User: The target is a DUF1902 domain-containing protein from bacteria, and the site is a chemical puzzle. Acidic side chains on its strands and loops want positive partners, while a greasy helix face beside them wants to be buried away from water. An antibody has to satisfy both at once. Here are the sequences, each chain numbered sequentially from its first residue.

Target: MPARKTIHVKAIWDDEAKVWVAESDDVPGLITEANAWDRLMEKLRVLIPELLEANEILKQAGLPKQF

Starting heavy-chain and light-chain: VH: QVQLQESGPGLVKPSETLSLTCTVSGGSISSDETHWGWIRQPPGKGLEWIGSIYSSGRTNYNPSLKSRVTISVDTSKNQFSLKMNSMTAADTAVYYCARAQVFRSRGGAYAYLGAFGYWGQGTLVTVSS VL: QSALTQPPSVSGAPGQRVAISCTGSSANIGAGRLVHWYQQLPRTAPKLLIYGNNKRPSGVPDRFSGSQSGTSASLVITGLQPEDEADYFCQSYDSSLSATVFGTGTKVTVL

Co-folded model of the target and the binder:
Amino acid sequence: MPARKTIHVKAIWDDEAKVWVAESDDVPGLITEANAWDRLMEKLRVLIPELLEANEILKQAGLPKQF
Amino acid sequence: QVQLQESGPGLVKPSETLSLTCTVSGGSISSDETHWGWIRQPPGKGLEWIGSIYSSGRTNYNPSLKSRVTISVDTSKNQFSLKMNSMTAADTAVYYCARAQVFRSRGGAYAYLGAFGYWGQGTLVTVSS
Amino acid sequence: QSALTQPPSVSGAPGQRVAISCTGSSANIGAGRLVHWYQQLPRTAPKLLIYGNNKRPSGVPDRFSGSQSGTSASLVITGLQPEDEADYFCQSYDSSLSATVFGTGTKVTVL
């Protein structure tokens, strides 16, 4: 991920469904859920860079992807 | 191929409860790689999302309908259902069930894109005395 | 009032280009939410035409394209064909409603 961009993610616990639900205005298409915080974090680590790439956000901003 | 088929009554009396079922074939309803929705369309009008249900059992409903809507899953029959209480003439519409698209990462994580890629053929529900 | 507004109708001759606008707000398209498009032929179920702002499902011709800018999105049909005569709906997610919202719909007429 580029070091200069901060990605904000909201995570809310749904007590009826017993899942964390995560979404972000900074990552188009990011809505996901997991039944444990650690599982959610693992999903986000994988999903965020791939969604940013699929939406061409790094390309549209003119920044090369660096890992 | 995943296919969806709505079933239920075509006529409902005012103040009564609508009960519709969507039967899924060619795929499992309990797959955590997708989610399911109900959408309706009054004759000659636009599309209105009613609600969705996820593999976890989590539901999300249109706020204008939330007080009278319940969506549920019966995994043993590979079906999901819609109940809508207190029907009025304004609820006359074609009712569709649908399967949503997901974004799948290389590691098998998924995100809910919110687009509906598979639709049933729809069933007309008329609310009349 | 709908969260996503479309013109009621647009028209074009065969071979022409038509564009359909989908006007949202800072609570949906302007909040970075994806836009999807559906084609509905007469007396049929909607069919997913564009997802994720600009991606085409398999089988959708490349004369259909989508874009998003600011609080609005656009569906463009180039090389208009008689079979493109249908209703078209945009869809997004509204963060303030925590809900899926559909646009008001646009009838495309091929002259």
């Amino acid at each position: 991920m580029p070091a200069r961009k901060t990605i904000h993610v909201k995570a809310i616990w749904d007590d009826e469904a017993k899942v964390w639900v995560a979404e972000s205005d900074d990552v188009p298409g990011l809505i996901t859920e997991a039944n444990a915080w650690d599982r959610l974090m693992e999903k986000l680590r994988v999903l965020i860079p791939e969604l940013l790439e699929a939406n061409e956000i790094l390309k549209q901003a003119g920044l090369p992807k660096q890992f | 191929q995943v296919q969806l088929q709505e079933s239920g009554p075509g006529l409902v009396k005012p103040s009564e409860t609508l009960s519709l079922t969507c039967t899924v074939s060619g795929g499992s309803i309990s797959s955590d790689e997708t989610h399911w929705g109900w959408i309706r369309q009054p004759p000659g009008k636009g599309l209105e999302w009613i609600g969705s249900i996820y593999s976890s059992g989590r539901t999300n409903y249109n706020p204008s309908l939330k007080s009278r809507v319940t969506i549920s899953v019966d995994t043993s029959k590979n079906q999901f259902s819609l109940k809508m209480n207190s029907m009025t003439a304004a609820d006359t519409a074609v009712y569709y069930c649908a399967r949503a698209q997901v974004f799948r990462s290389r590691g098998g994580a998924y995100a809910y894109l919110g687009a509906f890629g598979y639709w049933g053929q729809g069933t007309l529900v008329t609310v009349s005395s | 009032q709908s969260a996503l507004t479309q013109p009621p109708s647009v028209s074009g001759a065969p071979g022409q280009r038509v564009a359909i606008s989908c006007t949202g707000s800072s609570a949906n398209i302007g909040a970075g939410r994806l836009v999807h498009w559906y084609q509905q032929l007469p007396r049929t179920a909607p069919k997913l035409l564009i997802y994720g702002n600009n991606k085409r499902p398999s089988g959708v011709p490349d004369r259909f394209s989508g874009s998003q800018s600011g609080t609005s999105a656009s569906l463009v049909i180039t090389g208009l064909q008689p079979e493109d005569e249908a209703d078209y709906f945009c869809q997004s997610y509204d963060s303030s409603l925590s809900a899926t919202v559909f646009g008001t719909g646009t009838k495309v007429t091929v002259l």

Model: One caution applies throughout: the structures and the effects on binding are all computed, and no experiment stands behind them. In the starting model, heavy-chain R58 forms a salt bridge with target E33, and light-chain R33 does so with target E23 and D25. Heavy-chain F103, A109 and A111 cover the helix around target L47. Heavy-chain Y112 lies along the strand at target I31 to E33.

User: The first step is G117D, near the end of heavy-chain CDR-H3. What does an acid do there?

Model: It is predicted to be advantageous, so D117 joins the running best. Neither the old glycine nor the new aspartate has a steady contact with the target, so the contacts don't explain the gain. An effect on the loop itself is possible, but the model doesn't show one.

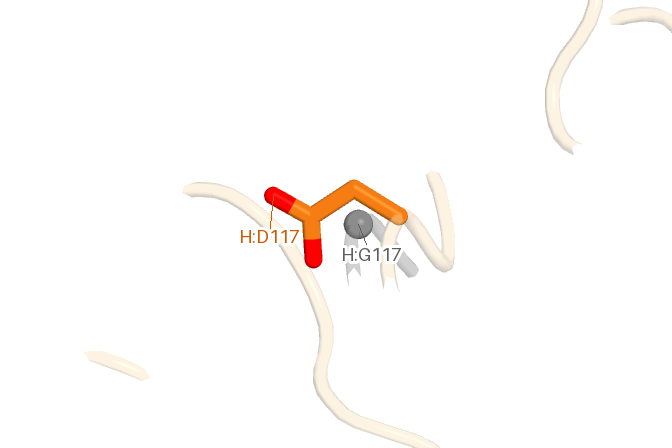
Close-up of heavy-chain G117D, with the old side chain gray and the new one orange; target residues would be blue, but none is close enough to be drawn. Here and below, any dashes link polar atoms that lie close in one sampled model; the description keeps to bonds found in a majority of the models.

User: Next comes Y93R in light-chain CDR-L3, an aromatic ring exchanged for a long positive chain.

Model: The replacement is predicted to improve binding, and it is kept. Y93 rests against target I31. R93 keeps that contact and adds a salt bridge with target E23. The likely reason is charge: an acid that had no partner at this position now has one.

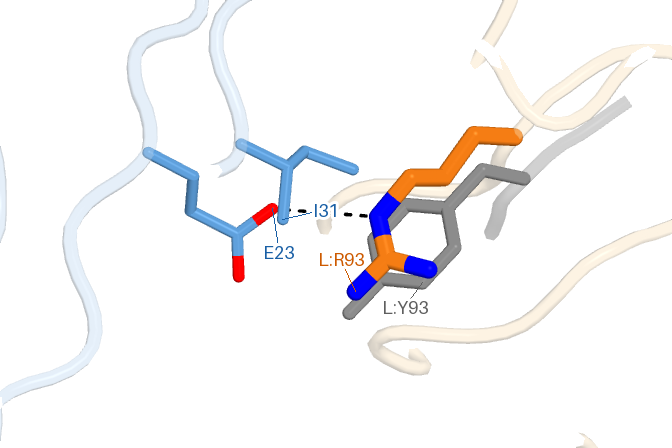
Close-up of light-chain Y93R with target E23 and I31.

User: The following step combines three replacements: heavy-chain E33D in CDR-H1, heavy-chain V102T in CDR-H3 and light-chain R33K in CDR-L1.

Model: Predicted affinity increases, and all three are carried forward. Only light-chain position 33 touches the target, and K33 preserves the salt bridges with target E23 and D25. Heavy-chain D33 and T102 make no steady contact, just like the residues they replace. Light-chain R93 now also packs against target E23, while light-chain S95 loses a hydrogen bond to target D25. The gain belongs to the set, and the contacts don't say which member earns it.

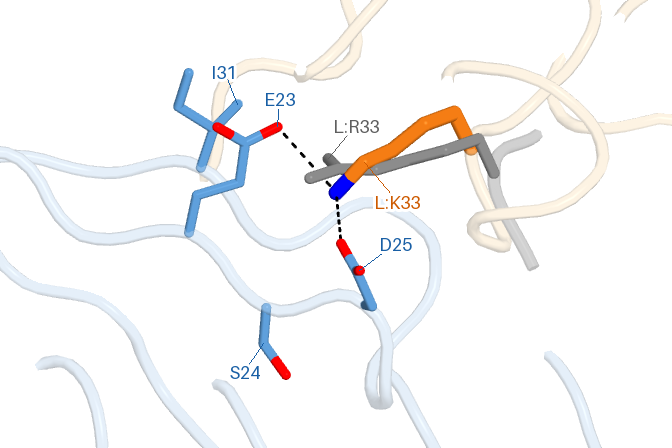
Close-up of light-chain R33K with target E23, S24, D25 and I31.

User: Now F103L and Y110W, both in heavy-chain CDR-H3, together with light-chain R93H.

Model: This combination is computed to be strongly unfavorable, and the running best stands. F103 covers target L47, E50 and L51, but L103 reaches only L51. W110 keeps the backbone hydrogen bond to target T32 and adds contact with target E33. H93 replaces the salt bridge to target E23 with a hydrogen bond. The whole antibody also shifts, and heavy-chain R106 loses its packing on target E50. Smaller hydrophobic cover and weaker charge pairing may both contribute, but the step can't separate them.

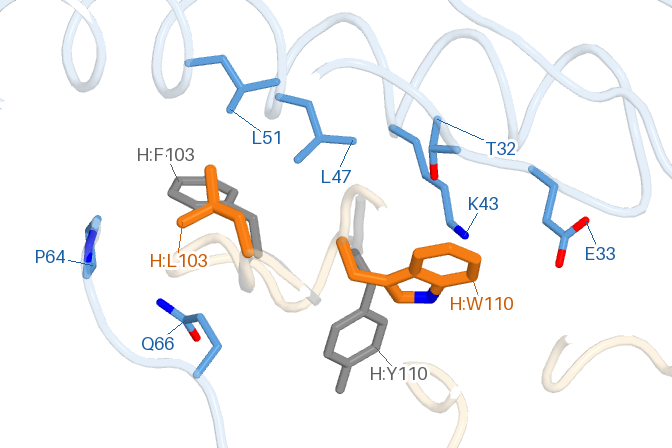
Close-up of heavy-chain F103L and Y110W with target T32, E33, K43, L47, L51, P64 and Q66.

User: What about R58V alone, in heavy-chain CDR-H2?

Model: It is predicted to be severely damaging, and R58 stays. The arginine packs on target D14, A17 and V21 and forms a salt bridge with target E33. V58 still touches D14 and V21 but can't pair with the acid. Heavy-chain S56 and light-chain K33 and S95 pick up contacts, evidently without making up the loss. The missing positive charge is the plainest explanation.

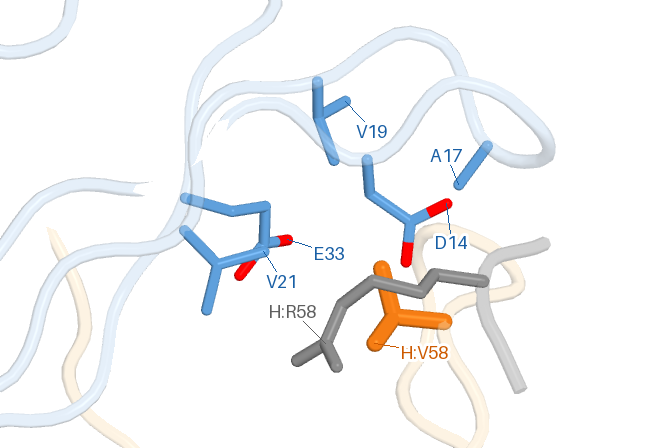
Close-up of heavy-chain R58V with target D14, A17, V19, V21 and E33.

User: The next step joins heavy-chain A111S in CDR-H3 to R93Y and L97I in light-chain CDR-L3.

Model: Predicted affinity decreases sharply, so none of the three is adopted. S111 keeps its packing on target L47, and its side chain gains hydrogen bonds to the backbone of target G29 and I31. Y93, however, gives up the salt bridge with target E23 and hardly meets it at all. Position 97 has no steady contact either way. The lost charge pair is a reasonable suspect, though the blame can't be divided here.

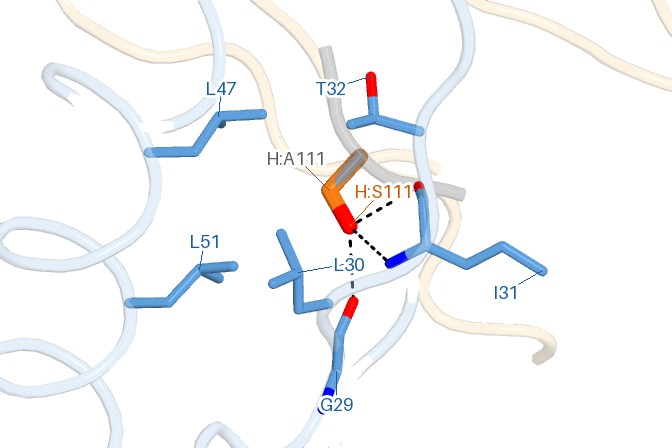
Close-up of heavy-chain A111S with target G29, L30, I31, T32, L47 and L51.

User: Then Y112L in heavy-chain CDR-H3, with L34V in light-chain CDR-L1 and Y51L in the light-chain framework.

Model: Together they are predicted to weaken binding greatly, and the running best is unchanged. Y112 pairs backbone to backbone with target I31, packs on I31, T32 and E33, and hydrogen-bonds to E33. L112 keeps the backbone pairing and the I31 contact only. V34 still packs on target P28 and G29, and L51 gains contact with target F67. The clearest loss is at position 112, where leucine has neither an aromatic ring nor a hydroxyl, but the step doesn't isolate it.

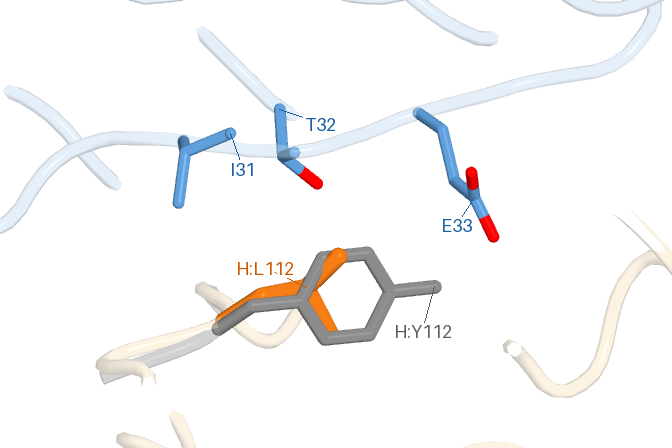
Close-up of heavy-chain Y112L with target I31, T32 and E33.

User: Another heavy-chain trio: Y54R and R58K in CDR-H2, plus Y112W in CDR-H3. Positive charge is kept at 58 and added at 54.

Model: Even so, the trio is predicted to impair binding badly and is set aside. R54 gains a salt bridge with target E33. K58 keeps its packing but pairs with target D14 instead of E33. W112 retains the strand contacts but loses the hydrogen bond to E33. One inference is that positive charge near E33 is not enough by itself, although the three effects remain tangled.

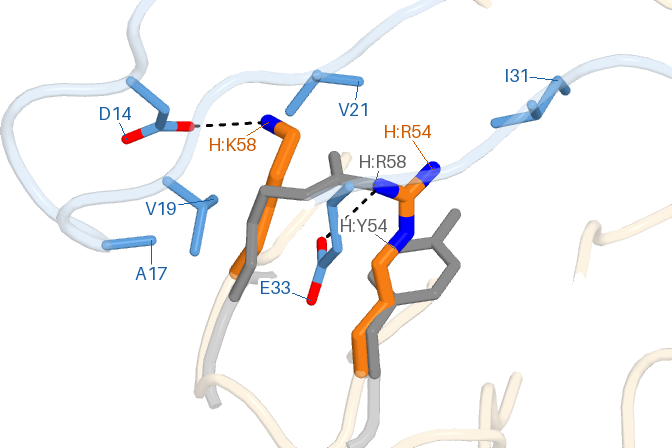
Close-up of heavy-chain R58K and Y54R with target D14, A17, V19, V21, I31 and E33.

User: A100G now, early in heavy-chain CDR-H3.

Model: This is predicted to strengthen binding, and G100 enters the running best. Neither residue has a steady contact with the target, so the interface offers no direct reason. Glycine does allow a backbone more freedom, but whether that matters here is open.

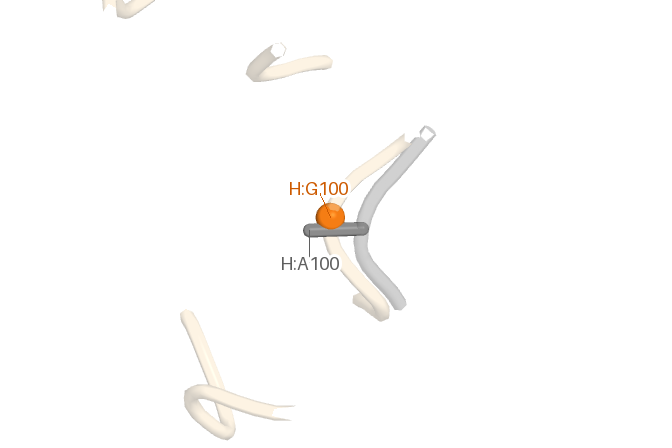
Close-up of heavy-chain A100G, with no target residue close enough to be drawn.

User: The next set is heavy-chain R106H in CDR-H3, light-chain L34Y in CDR-L1 and light-chain K55M in CDR-L2.

Model: Computed binding falls steeply, and all three are dropped. R106 holds target E50 through a salt bridge, packing and a backbone hydrogen bond, and H106 keeps only the last. Y34 preserves contact with target P28 and G29 and adds a hydrogen bond to N55. M55 loses the side-chain hydrogen bond to the backbone of target A54, though it packs on L58, K65 and F67. New contacts don't rescue the set, perhaps because polar and charged ones are lost.

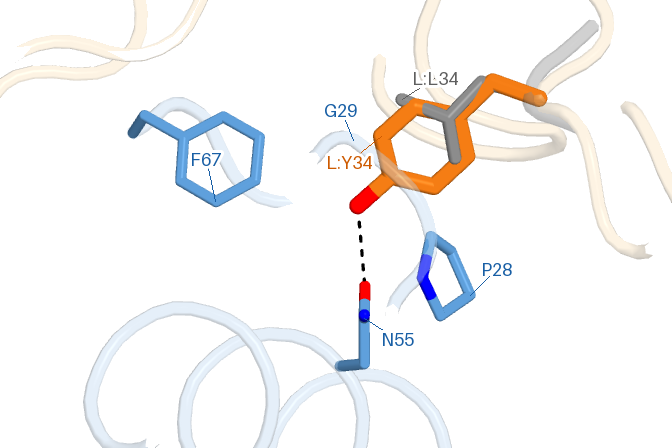
Close-up of light-chain L34Y with target P28, G29, N55 and F67.

User: Next, heavy-chain A111S again, now with K33L in light-chain CDR-L1 and R93Y in light-chain CDR-L3.

Model: The combination is predicted to be highly damaging, and it is not kept. The model finds no trustworthy placement for the altered antibody, so its new contacts can't be read. In the running best, K33 pairs with target E23 and D25, and R93 also pairs with E23. Removing both positive charges beside these acids is a likely problem.

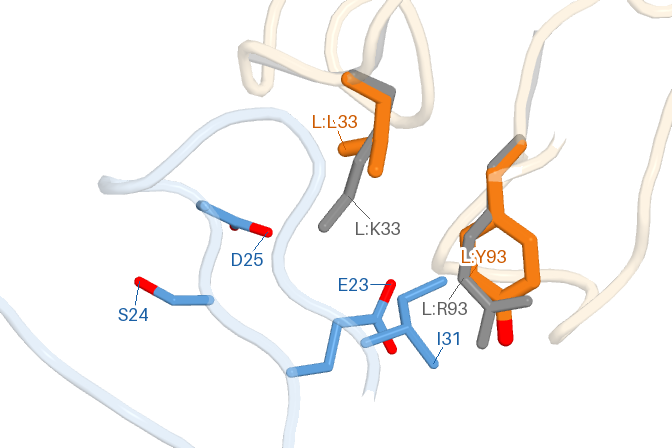
Close-up of light-chain K33L and R93Y, laid onto the earlier design's pose, with target E23, S24, D25 and I31.

User: R93K by itself, then? The light-chain residue stays positive.

Model: It is still computed to be unfavorable, by a clear but not extreme margin, and R93 remains. K93 packs on target I31 but makes neither the salt bridge nor the packing with target E23. Light-chain K55 also loses its hydrogen bond to target A54. Lysine's charge alone apparently doesn't replace arginine here.

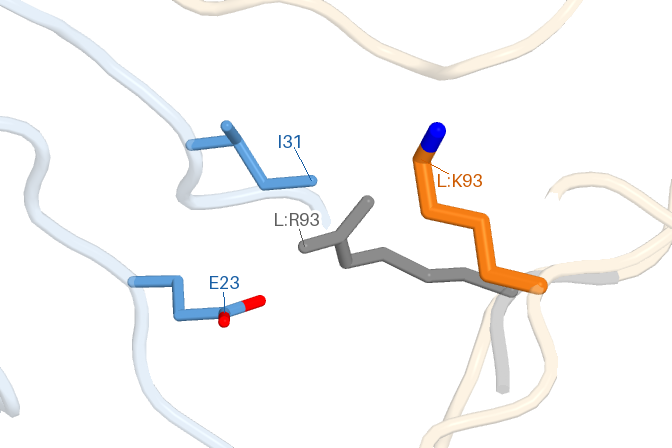
Close-up of light-chain R93K with target E23 and I31.

User: And R93Y as a single replacement at the same light-chain position?

Model: Predicted affinity decreases clearly, so arginine is retained again. Y93 only grazes target E23, and the salt bridge is gone. A neutral ring can't answer the acid's charge, which fits the loss.

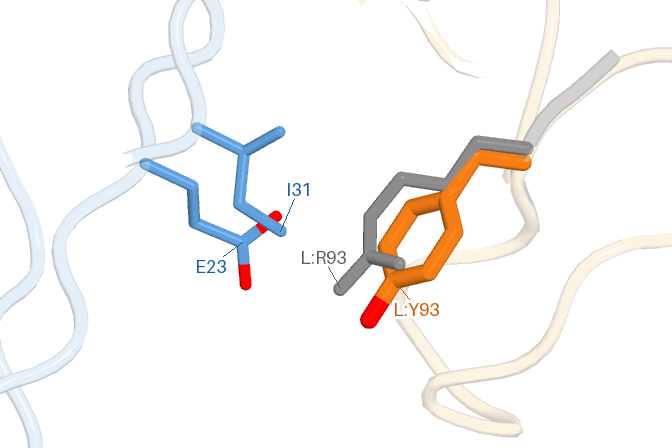
Close-up of light-chain R93Y with target E23 and I31.

User: Now S105P and Y112L in heavy-chain CDR-H3, with K55R in light-chain CDR-L2.

Model: Binding is predicted to weaken greatly, and the running best holds. No reliable placement emerges for this variant. What it puts at risk is clear: Y112's contacts with the target strand, K55's hydrogen bond to target A54 and its packing on Q66 and F67. S105 has only marginal contact with the helix. Proline restricts a backbone, which could disturb the loop, but no single culprit can be named.

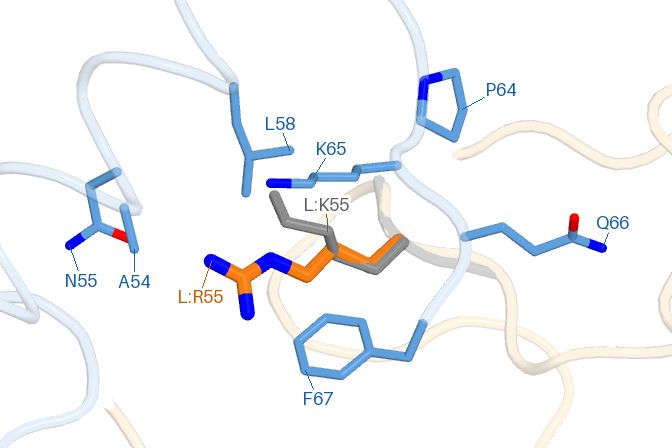
Close-up of light-chain K55R with target A54, N55, L58, P64, K65, Q66 and F67.

User: R58E alone puts an acid at that CDR-H2 position of the heavy-chain.

Model: It is predicted to be severely damaging, and R58 stays. The model can't place this variant with confidence either. R58 normally sits against target D14 and pairs with E33, so a negative side chain there would probably be repelled.

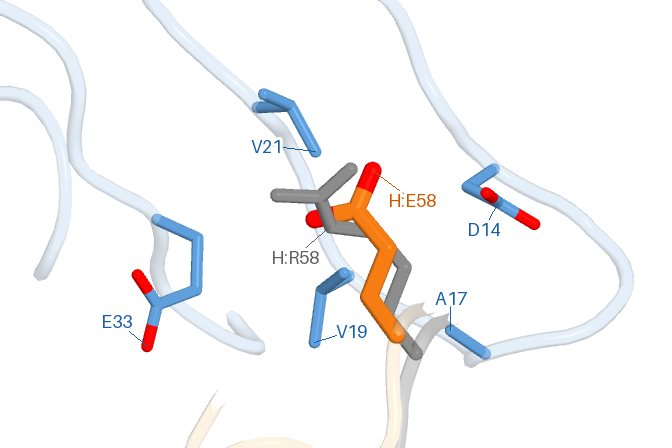
Close-up of heavy-chain R58E with target D14, A17, V19, V21 and E33.

User: Y112W alone in heavy-chain CDR-H3 keeps an aromatic ring. How does it fare?

Model: Computed binding drops heavily, and Y112 is kept. W112 maintains the backbone pairing with target I31 and the packing on I31, T32 and E33. It loses the hydrogen bond to E33, while light-chain K33 gains one to the backbone of target S24. Tryptophan is larger and lacks tyrosine's hydroxyl, so either difference may matter.

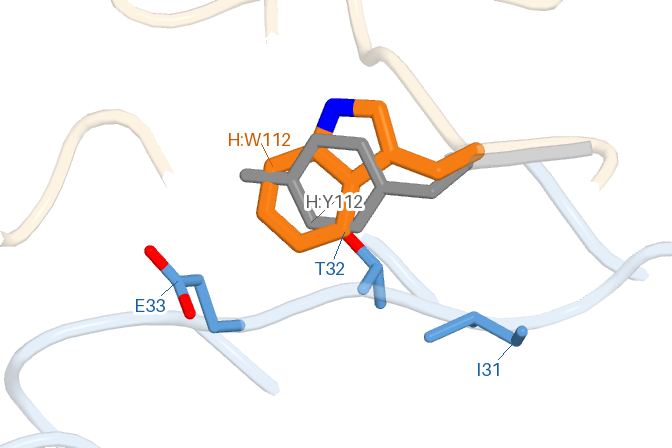
Close-up of heavy-chain Y112W with target I31, T32 and E33.

User: Next, three in the heavy-chain: Y54K in CDR-H2, with Y110L and Y112W in CDR-H3.

Model: The trio is predicted to be strongly damaging and is rejected. K54 gains a salt bridge with target E33, and heavy-chain D33 gains one with target K43. L110 keeps its backbone hydrogen bond to target T32. W112 again lacks the hydrogen bond to E33 and here packs only on I31. Since W112 is harmful alone, it probably accounts for much of the loss.

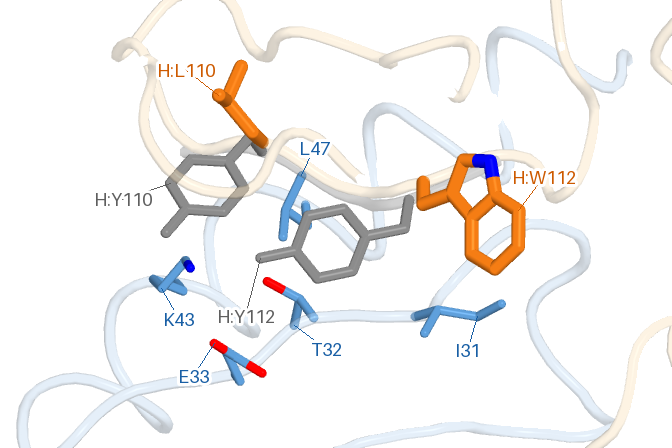
Close-up of heavy-chain Y112W and Y110L with target I31, T32, E33, K43 and L47.

User: And S56L in heavy-chain CDR-H2, Y110A in CDR-H3 and light-chain G32A in CDR-L1?

Model: Together they are predicted to be tolerated, with binding essentially unchanged; the running best is not replaced. L56 exchanges a side-chain hydrogen bond to target E33 for a backbone one and packs on V19, E33 and A34. A110 keeps the backbone hydrogen bond to T32, which doesn't depend on tyrosine's ring. A32 behaves like G32. Elsewhere, heavy-chain L113 and light-chain R93 lose some packing, so gains and losses may cancel.

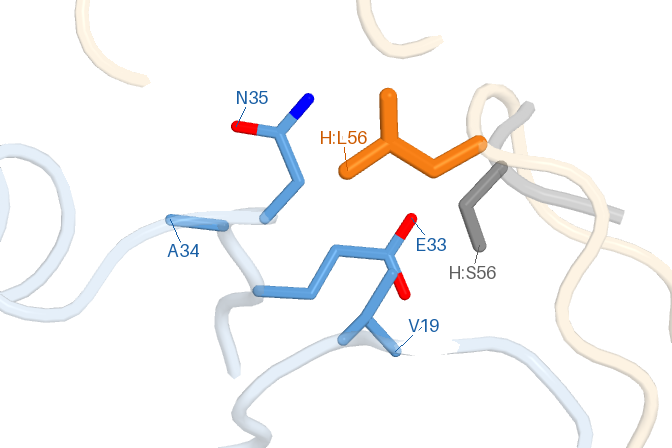
Close-up of heavy-chain S56L with target V19, E33, A34 and N35.

User: Which design does that leave as the overall best?

Model: It is the running best that took in A100G, which also carries G117D, E33D and V102T in the heavy-chain and Y93R and R33K in the light-chain. Its predicted affinity is far above the start's.

Final heavy-chain and light-chain: VH: QVQLQESGPGLVKPSETLSLTCTVSGGSISSDDTHWGWIRQPPGKGLEWIGSIYSSGRTNYNPSLKSRVTISVDTSKNQFSLKMNSMTAADTAVYYCARGQTFRSRGGAYAYLGAFDYWGQGTLVTVSS VL: QSALTQPPSVSGAPGQRVAISCTGSSANIGAGKLVHWYQQLPRTAPKLLIYGNNKRPSGVPDRFSGSQSGTSASLVITGLQPEDEADYFCQSRDSSLSATVFGTGTKVTVL

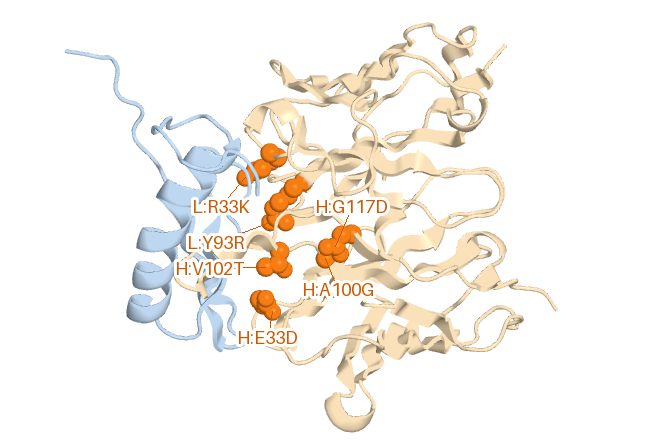
The whole final complex, target pale blue and antibody pale orange, with side chains that differ from the start as orange spheres.

User: So what does this target want from a binder?

Model: The predictions favor positive charge placed precisely against its acids. Heavy-chain 58 wants arginine, facing target D14 and E33: valine and glutamate each fail badly alone, and lysine fails in company. Light-chain 93 also wants arginine, for target E23, since lysine and tyrosine are both worse alone. Light-chain 33 suits a positive residue near E23 and D25; lysine is carried forward in a favorable set, while leucine appears only in a damaging one.

Heavy-chain 112 wants tyrosine against the I31 to E33 strand. Tryptophan is harmful alone, and leucine appears only in failing sets. The helix seems to want F103 over L47 and L51 and R106 against E50, with light-chain K55 at A54, but those positions are tested only in combinations. Heavy-chain 56 and 110 look more forgiving, as leucine and alanine there are tolerated together.

What to avoid, then, is an acid at heavy-chain 58, a neutral residue in place of either key arginine, and the assumption that an added salt bridge will repay a lost Y112. The gains from G117D and A100G also show that predicted improvements can arise away from the contacts, for reasons this model leaves unexplained.